The site on ORF98 PTP-2, from Betabaculovirus, poses a problem of mixed chemistry. It is built largely from loops, in which aromatic rings lie among charged side chains and backbone polar groups. A binder must cover the nonpolar surface while replacing the water it strips from the polar atoms.

Target sequence: MYDATRINQDLFVGGFYGDVIAMRHFVRQNNVGCVVSLIDSDVAPIKRALYLPDGDHLHVHCEDDAKCGALADNLEMLFNYLWLKIHNEHKTVLIHCHAGVSRSATLAIYYIMRTNQIDYEQAFQYVYGKRAVHPSEHFVELLKGKCVYSYVDNKLVVRVE

Starting minibinder, 77 residues: MSRRQRRRRRTVFRAIREAERKGRLSAENARFLRAKFDHLLSVSRLSARTRRGLAEHLRERYGVPPEIARFFEEDPQ

Computed backbone of the complex, before any changes:
């Protein structure tokens, strides 16, 4: 079996534990048209097994560790990629890392924050209700930093940048 | 794999086998947990918060007994 959870109509969040056959079965069975791999290991075995068009499998080499800035540095590019695949190309996307609770959850939460214009806590609670995710603290800080709060007629309003 | 990692792996795999024998883990989940543990030994270290989250996920999604899930919360190194 492959460890992944549907977050909404457009997104799955999952891990990876070396079993490319289980992952391929999941991708095919669920009509996943696009994969984002947020891992610090070689993606080539996964790409060979899934056999998606080159433009439909994006790898960002990144670690869960706070010393690794790769996810933060690529966050806007990753959002634009997801938007293109989901909104313009109407594909379902699997976002995965190794454990499936931190890196992949961070990107999924950010996508939901941006597309629904809700703050980190709201998006986190939505995702958490589907899958017990726990982004590392530096990812939580990153995403909270995307929220801009202001008062409009004594009502607190958030914008997600 | 280091000598410490090999000893840890033996401890974890023995506990998984015992839980399976006692009917507290399905054969499918036991196989999955062994593969997941070995994979996580081969990749970069996860933060303590991420490991706690993984343990909770295993308990909630797969019904993993708390004493088994805790192995995924602990630093494998």
């Amino acid at each position: 079996m492959y460890d992944a959870t549907r977050i909404n109509q457009d997104l799955f969040v999952g891990g990876f534990y070396g079993d490319v056959i289980a992952m391929r079965h999941f991708v095919r069975q669920n009509n996943v048209g696009c994969v984002v791999s947020l891992i610090d290991s070689d993606v080539a075995p996964i790409k060979r097994a899934l056999y998606l068009p080159d433009g439909d499998h994006l790898h960002v080499h990144c670690e869960d560790d706070a010393k690794c800035g790769a996810l933060a540095d690529n966050l806007e590019m990753l959002f634009n990629y997801l938007w293109l695949k989901i909104h313009n190309e109407h594909k379902t996307v699997l976002i995965h890392c190794h454990a499936g609770v931190s890196r992949s959850a961070t990107l999924a939460i950010y996508y939901i924050m941006r597309t629904n214009q809700i703050d980190y806590e709201q998006a986190f609670q939505y995702v958490y209700g589907k899958r017990a995710v726990h982004p590392s603290e530096h990812f939580v800080e990153l995403l909270k930093g995307k929220c801009v709060y202001s008062y409009v007629d004594n009502k607190l309003v958030v914008r997600v940048e | 794999m280091s000598r410490r990692q090999r000893r840890r792996r033996r401890t974890v795999f023995r506990a998984i086998r015992e839980a399976e024998r006692k009917g507290r883990l399905s054969a499918e989940n036991a196989r999955f947990l062994r593969a997941k543990f070995d994979h996580l030994l081969s990749v970069s270290r996860l933060s303590a918060r991420t490991r706690r989250g993984l343990a909770e996920h295993l308990r909630e999604r797969y019904g993993v007994p708390p004493e088994i899930a805790r192995f995924f919360e602990e630093d494998p190194q």

The binder meets the target through its second and third helices and the loop between them. Each variant is built on the best design so far, the current lead, and compared with it. All structures and binding changes described here are computed, and none has been measured experimentally.

## Variant 1: position 60

The first edit puts arginine in place of Glu60, a third-helix residue that only grazes the target's Tyr128 and Ala132. The exchange is predicted to be beneficial, and Arg60 is carried forward. It hydrogen-bonds to the Tyr128 backbone and rests against Ala132, probably because its long side chain can offer a donor to a carbonyl that glutamate cannot satisfy. Elsewhere, binder Leu46 gains contact with target Asp64, while binder Lys36 loses its salt bridge to target Asp3.

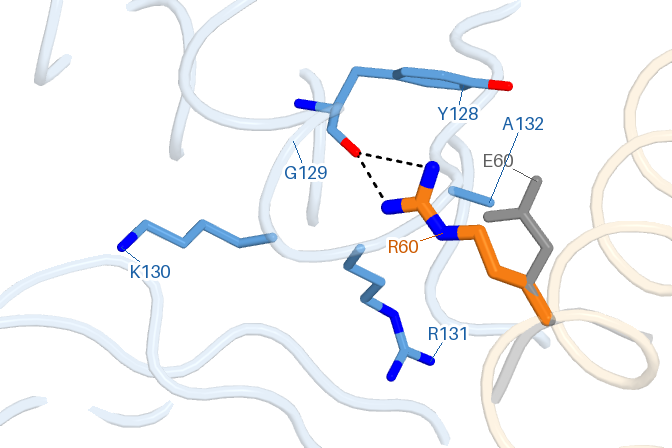
Arginine (orange) in place of Glu60 (gray), with target residues Tyr128 to Ala132 in blue. The close-ups each come from a single predicted structure, whose polar contacts are dashed; a bond that most other predictions lack is treated as absent in the text.

## Variant 2: positions 29 and 56

This variant combines phenylalanine in place of Asn29, which brushes the target's Met1 from the second helix, with tyrosine in place of Glu56, which hydrogen-bonds to the target's Tyr128 and His134 from the third. Together they are predicted to be strongly deleterious. No reliable bound arrangement emerges. Lost glutamate bonds or added aromatic bulk could be responsible, but the edits cannot be separated.

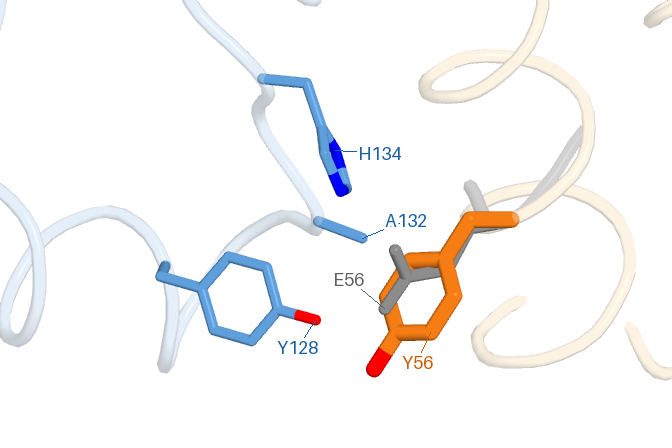
Tyrosine in place of Glu56, overlaid on the lead's pose beside target Tyr128, Ala132 and His134.

## Variant 3: position 49

Early in the third helix, Arg49 hydrogen-bonds to the backbone of the target's Pro135 and lies against Ser136. Leucine in place of Arg49 is predicted to be beneficial and joins the lead. It keeps the Ser136 contact but gives up the hydrogen bond. The contacts do not explain the gain, although a long, flexible cation may be costly to immobilize here.

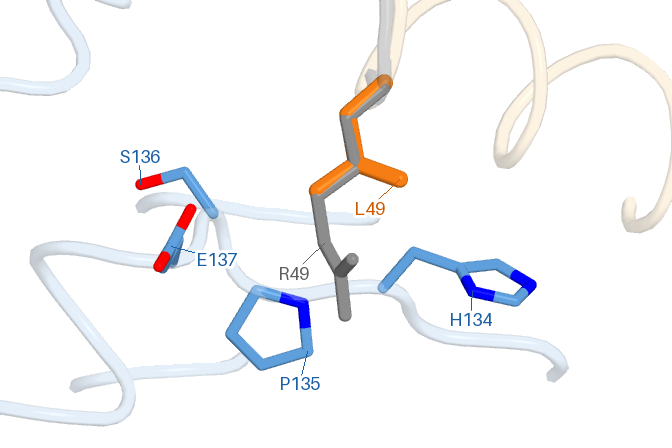
Leucine in place of Arg49, near target Pro135, Ser136 and Glu137.

## Variant 4: position 28

Serine is tried in place of Glu28, which leans on the target's Met1 from the second helix. The edit is predicted to be strongly deleterious. Serine scarcely reaches Met1, and binder Leu46 and Leu49 lose their contacts with target Asp64 and Ser136. Glutamate's methylene groups may help seat the helix, though so small a contact hardly accounts for so large an effect.

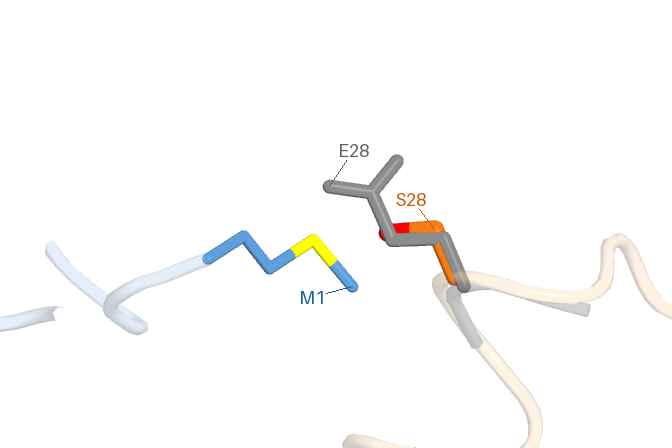
Serine in place of Glu28, beside target Met1.

## Variant 5: position 60

The lead's Arg60 bonds to the target's Tyr128 backbone and touches Ala132. With histidine in place of Arg60, the effect is predicted to be deleterious. The hydrogen bond disappears and only a faint Ala132 contact survives. Histidine can donate hydrogen bonds, but it appears too short to do so here.

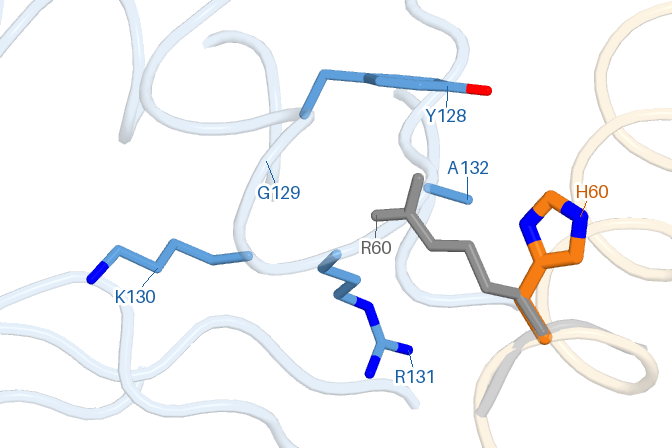
Histidine in place of Arg60, near target Tyr128 and Ala132.

## Variant 6: position 60

Aspartate in place of Arg60 reverses the charge facing the target's Tyr128 and Ala132. This edit is predicted to be deleterious. Aspartate merely skims Ala132, and a new bond from binder Arg61 to the backbone of target Ala4 does not compensate. A short carboxylate presumably lacks both the reach and the donor needed at Tyr128.

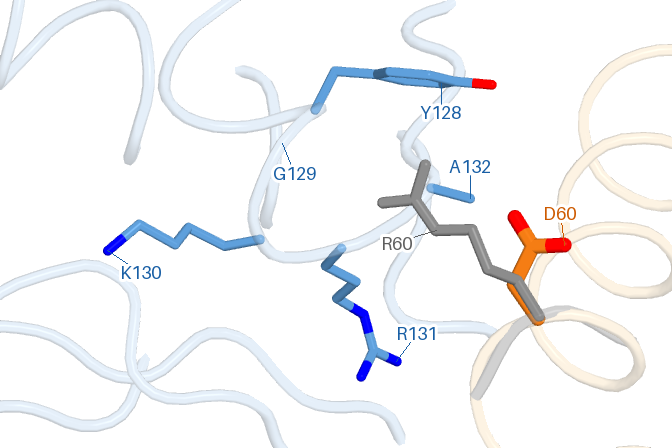
Aspartate in place of Arg60, near target Tyr128 and Ala132.

## Variant 7: position 49

Here aspartate stands in place of Leu49, which rests on the target's Ser136. The change is predicted to be neutral, so leucine stays. Aspartate maintains that contact despite approaching the like charge of target Glu137, while binder Glu56 loses its bond to target His134. The earlier gain therefore seems to owe more to removing arginine than to adding a hydrophobic group.

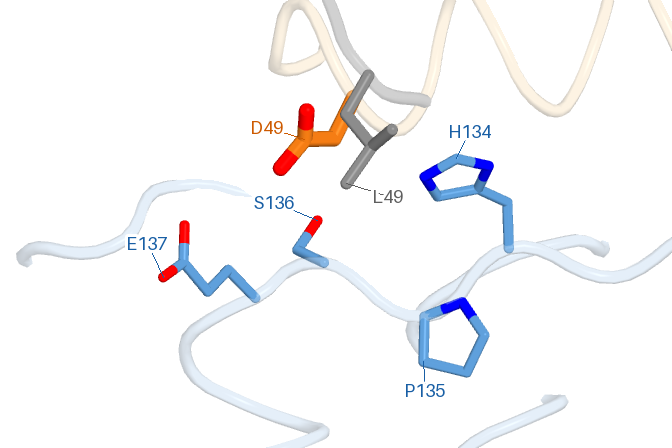
Aspartate in place of Leu49, near target Ser136 and Glu137.

## Variant 8: positions 29 and 53

Tyrosine in place of Asn29, at the edge of the target's Met1, is paired with asparagine in place of Gly53, a third-helix residue lying just off the target's Val101, Ala132 and His134. The pair is predicted to be highly deleterious, and the complex cannot be modelled with confidence. A side chain at 53 may crowd the target. However, this variant and variant 2 both put a ring at 29, which is also a plausible cause.

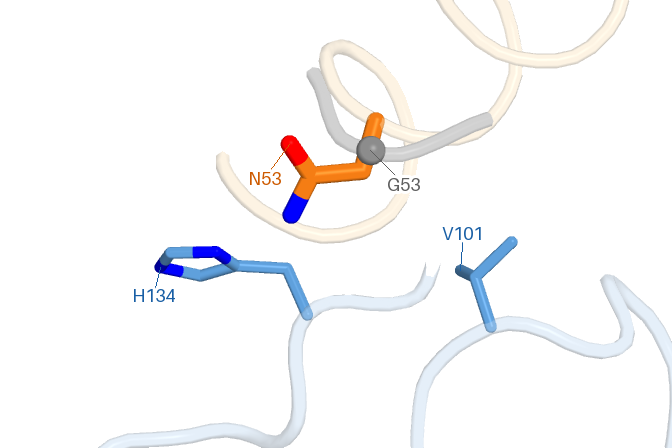
Asparagine in place of Gly53, near target Val101 and His134.

## Variant 9: positions 43 and 77

The edits are isoleucine in place of Val43, a loop residue against the target's His98, and histidine in place of the terminal Gln77, which has no persistent target contact. Their combined effect is predicted to be beneficial, and both enter the lead. Ile43 still meets His98, His77 remains unengaged, and binder Ser44 loses its hydrogen bond to target Asp40. Isoleucine may cover the His98 ring better, but neither edit is tested alone.

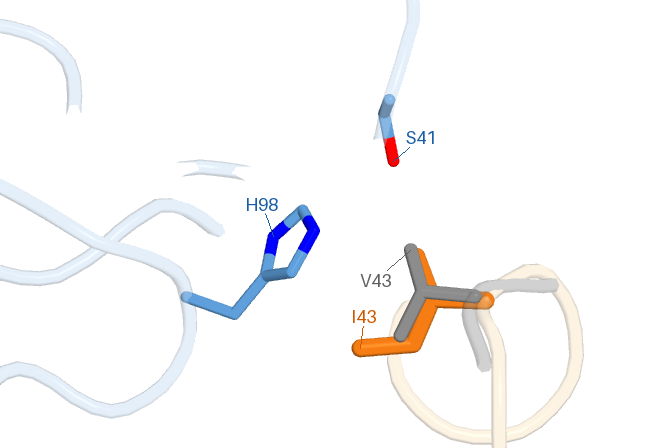
Isoleucine in place of Val43, near target Ser41 and His98.

## Variant 10: position 36

From the second helix, Lys36 hydrogen-bonds to the backbones of the target's Phe16 and His98 and lies along Tyr17. Glutamate in place of Lys36 is predicted to be severely deleterious. The model finds no dependable binding mode. A carboxylate cannot donate to backbone carbonyls, and it may also be repelled by the target's nearby Asp3.

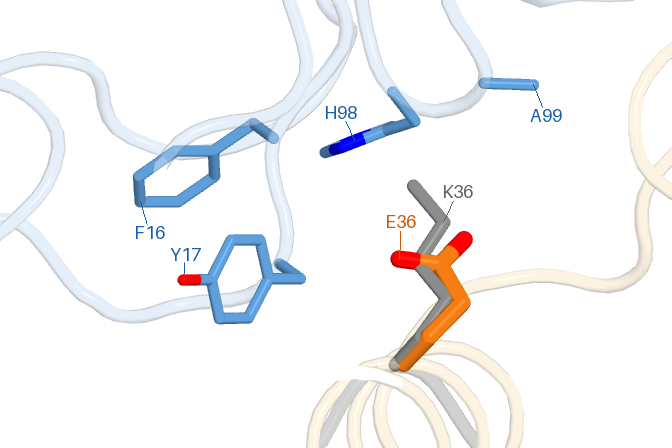
Glutamate in place of Lys36, overlaid on the lead's pose near target Phe16, Tyr17 and His98.

## Variant 11: position 39

Leucine is introduced in place of His39, a second-helix residue that touches the target's Phe16 and Tyr17 and hydrogen-bonds to the Phe16 backbone and to His98. The result is predicted to be strongly deleterious. Leucine retains the aromatic contacts but none of the hydrogen bonding, and binder Lys36 also releases the Phe16 backbone. Nonpolar contact alone seems insufficient where the target presents polar atoms.

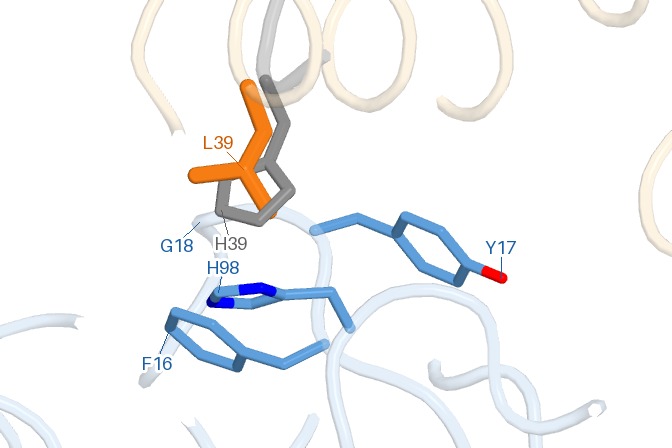
Leucine in place of His39, near target Phe16, Tyr17 and His98.

## Variant 12: position 60

Lysine in place of Arg60 alters the group that meets the target's Tyr128 backbone and Ala132. It is predicted to be neutral, and arginine is retained. Lysine hydrogen-bonds to Tyr128, though without the Ala132 contact. All the residues tried here fit the inference that a long, positively charged donor matters more than its exact shape.

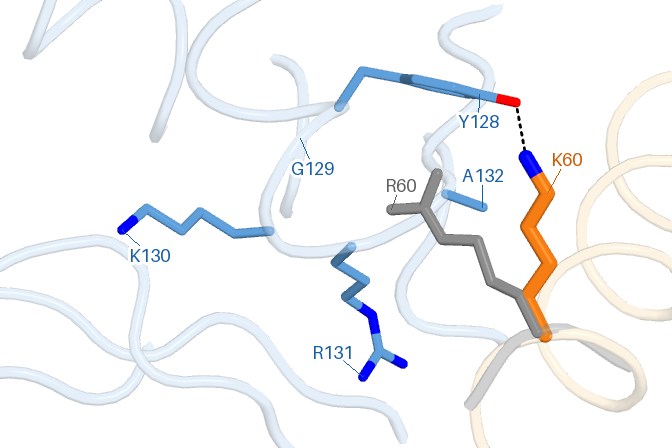
Lysine in place of Arg60, near target Tyr128 and Ala132.

## Variant 13: position 46

In the binder's loop, Leu46 sits against the target's Asp64. Placing lysine in place of Leu46 is predicted to be highly deleterious. The lysine ends up near the target's Arg103 without pairing with Asp64, and binder Ser47 loses its hydrogen bonds to that aspartate. Repulsion between the positive charges probably dislodges the loop.

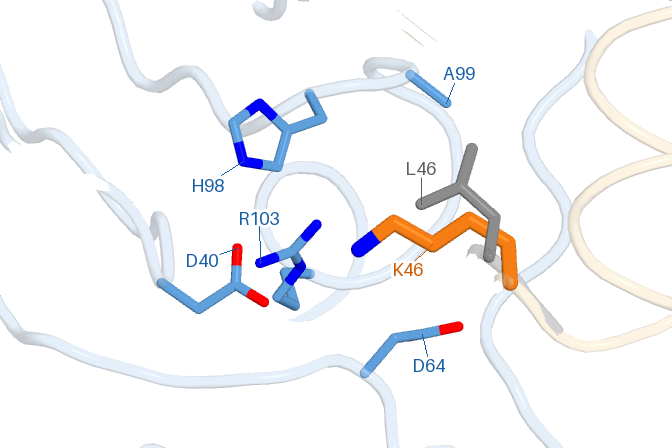
Lysine in place of Leu46, near target Asp64 and Arg103.

## Variant 14: position 36

This variant carries isoleucine in place of Lys36, the residue that spans the target's Tyr17 and bonds to the Phe16 and His98 backbones. The edit is predicted to be strongly deleterious. Isoleucine still touches Tyr17, but the backbone bonds vanish and the binder loop loosens its hold on target Asp64. Since an uncharged residue fares poorly as well as glutamate, the missing ammonium donor is the likely common cause.

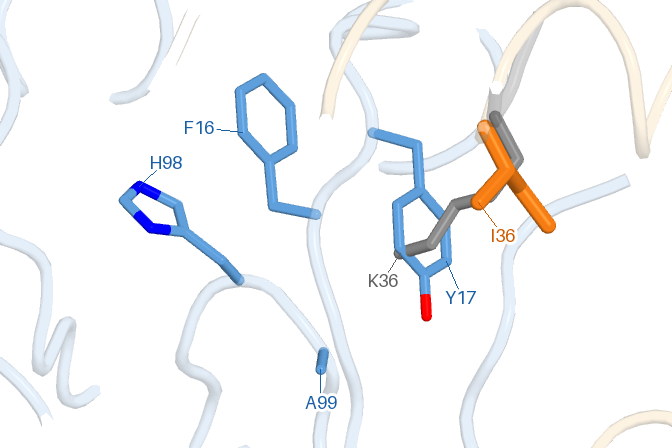
Isoleucine in place of Lys36, near target Phe16, Tyr17 and His98.

## Variant 15: positions 43 and 46

Valine returns in place of Ile43, against the target's His98, alongside methionine in place of Leu46, against its Asp64. The combination is predicted to be deleterious. Val43 keeps its contact and Met46 extends to target His98 and Ala99, but binder Lys36 loses its bond to the target's Phe16 backbone. Broader contact evidently need not mean a better fit, although neither edit can be singled out.

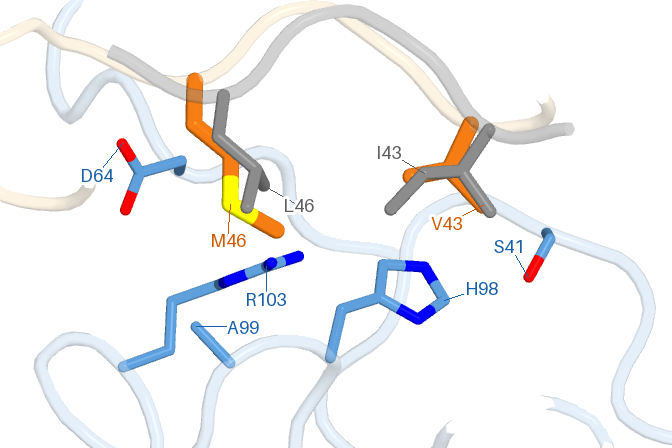
Methionine in place of Leu46 and valine in place of Ile43, near target Asp64, His98 and Ala99.

## Variant 16: position 32

Phe32, in the second helix, covers the target's Met1, Asp3 and Tyr17. Arginine in place of Phe32 is predicted to be deleterious. It makes only glancing contact with Met1, and binder Glu28 and Ala35 lose their contacts too. Binder Lys36 trades its bond to the target's Phe16 backbone for a salt bridge with Asp3. A broad nonpolar ring seems to suit this patch better than a flexible cation.

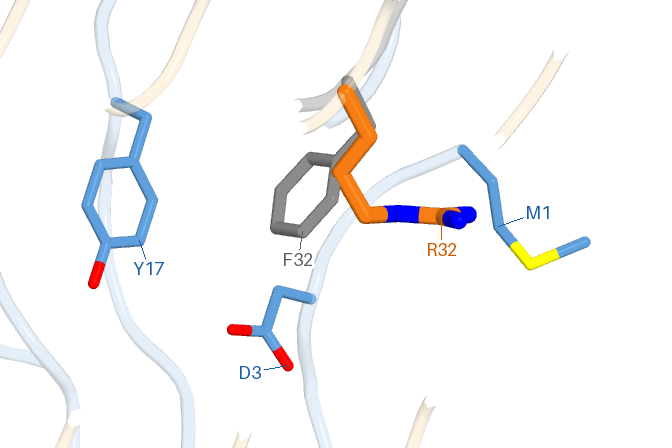
Arginine in place of Phe32, near target Met1, Asp3 and Tyr17.

## Variant 17: position 35

The edit is proline in place of Ala35, whose methyl group meets the target's Tyr17. The effect is predicted to be deleterious. Contact with Tyr17 fades here and is lost at binder Phe32, while binder Lys36 abandons its backbone partners for target Asp3. Proline lacks an amide hydrogen and probably distorts the second helix.

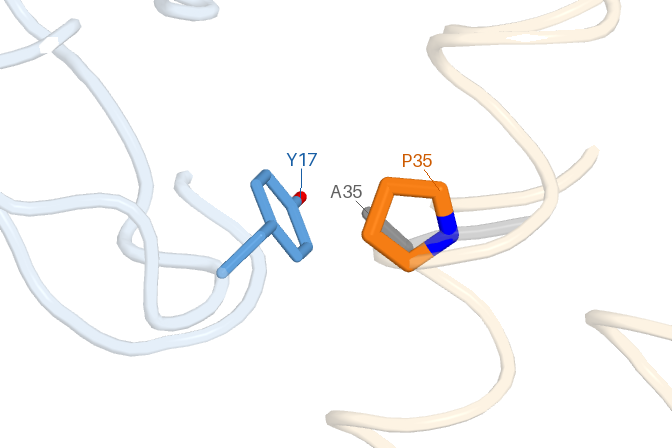
Proline in place of Ala35, beside target Tyr17.

## Variant 18: position 57

From the third helix, His57 touches and hydrogen-bonds to the target's Asp3 and Arg131. Glutamine in place of His57 is predicted to be severely deleterious. Only the Arg131 bond persists, and binder Lys36 loses its bonds to the target backbone. The rigid imidazole, able both to donate and to accept, probably bridges these opposite charges more precisely than a flexible amide.

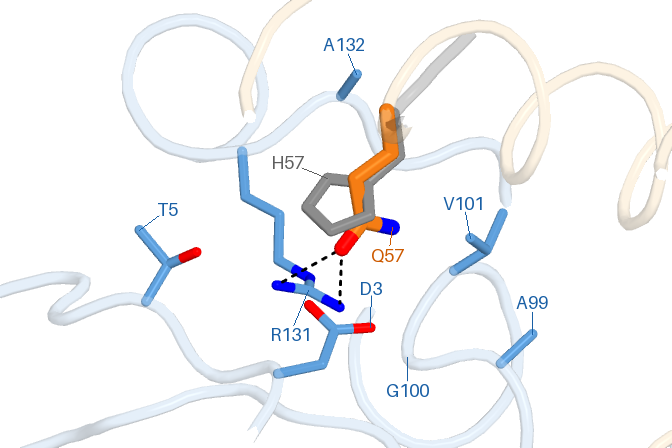
Glutamine in place of His57, near target Asp3 and Arg131.

## What the predictions favor

The best design overall is variant 9, which carries Ile43, Leu49, Arg60 and His77. Its interface is modelled with confidence, and it is predicted to bind far better than the starting design.

Final sequence: MSRRQRRRRRTVFRAIREAERKGRLSAENARFLRAKFDHLLSISRLSALTRRGLAEHLRRRYGVPPEIARFFEEDPH

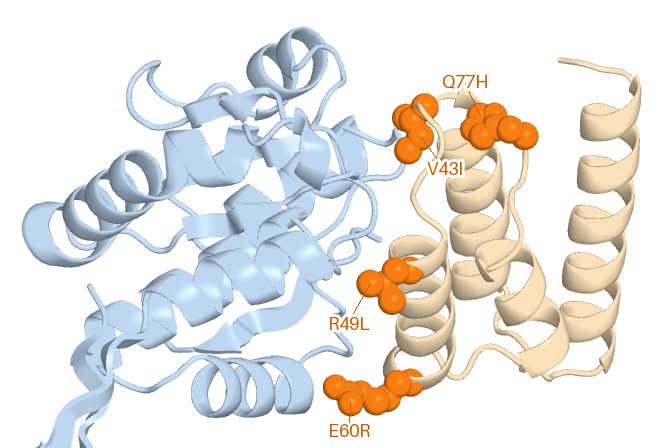
The final complex, with the target in pale blue, the binder in pale orange and side chains that differ from the start as orange spheres.

The predictions favor a binder whose polar groups reach specific partners. Lys36 and His39 engage the target's Phe16 and His98, His57 bridges its Asp3 and Arg131, and arginine or lysine at 60 reaches its Tyr128. Around these, Glu28, the ring of Phe32 and the small Ala35 cover the target's Met1 and Tyr17.

In the binder loop, the favored arrangement has Ile43 against target His98 and Leu46 against Asp64, which binder Ser47 and Thr50 hold by hydrogen bonds. Position 49 accepts leucine or aspartate. Keeping Asn29, Gly53 and Glu56 is prudent, although they were changed only in pairs.

The changes to avoid are nonpolar replacements at 36 or 39, negative charge at 36 or 60, positive charge at 32, 46 or 49, shorter side chains at 28 or 60, glutamine at 57 and proline at 35.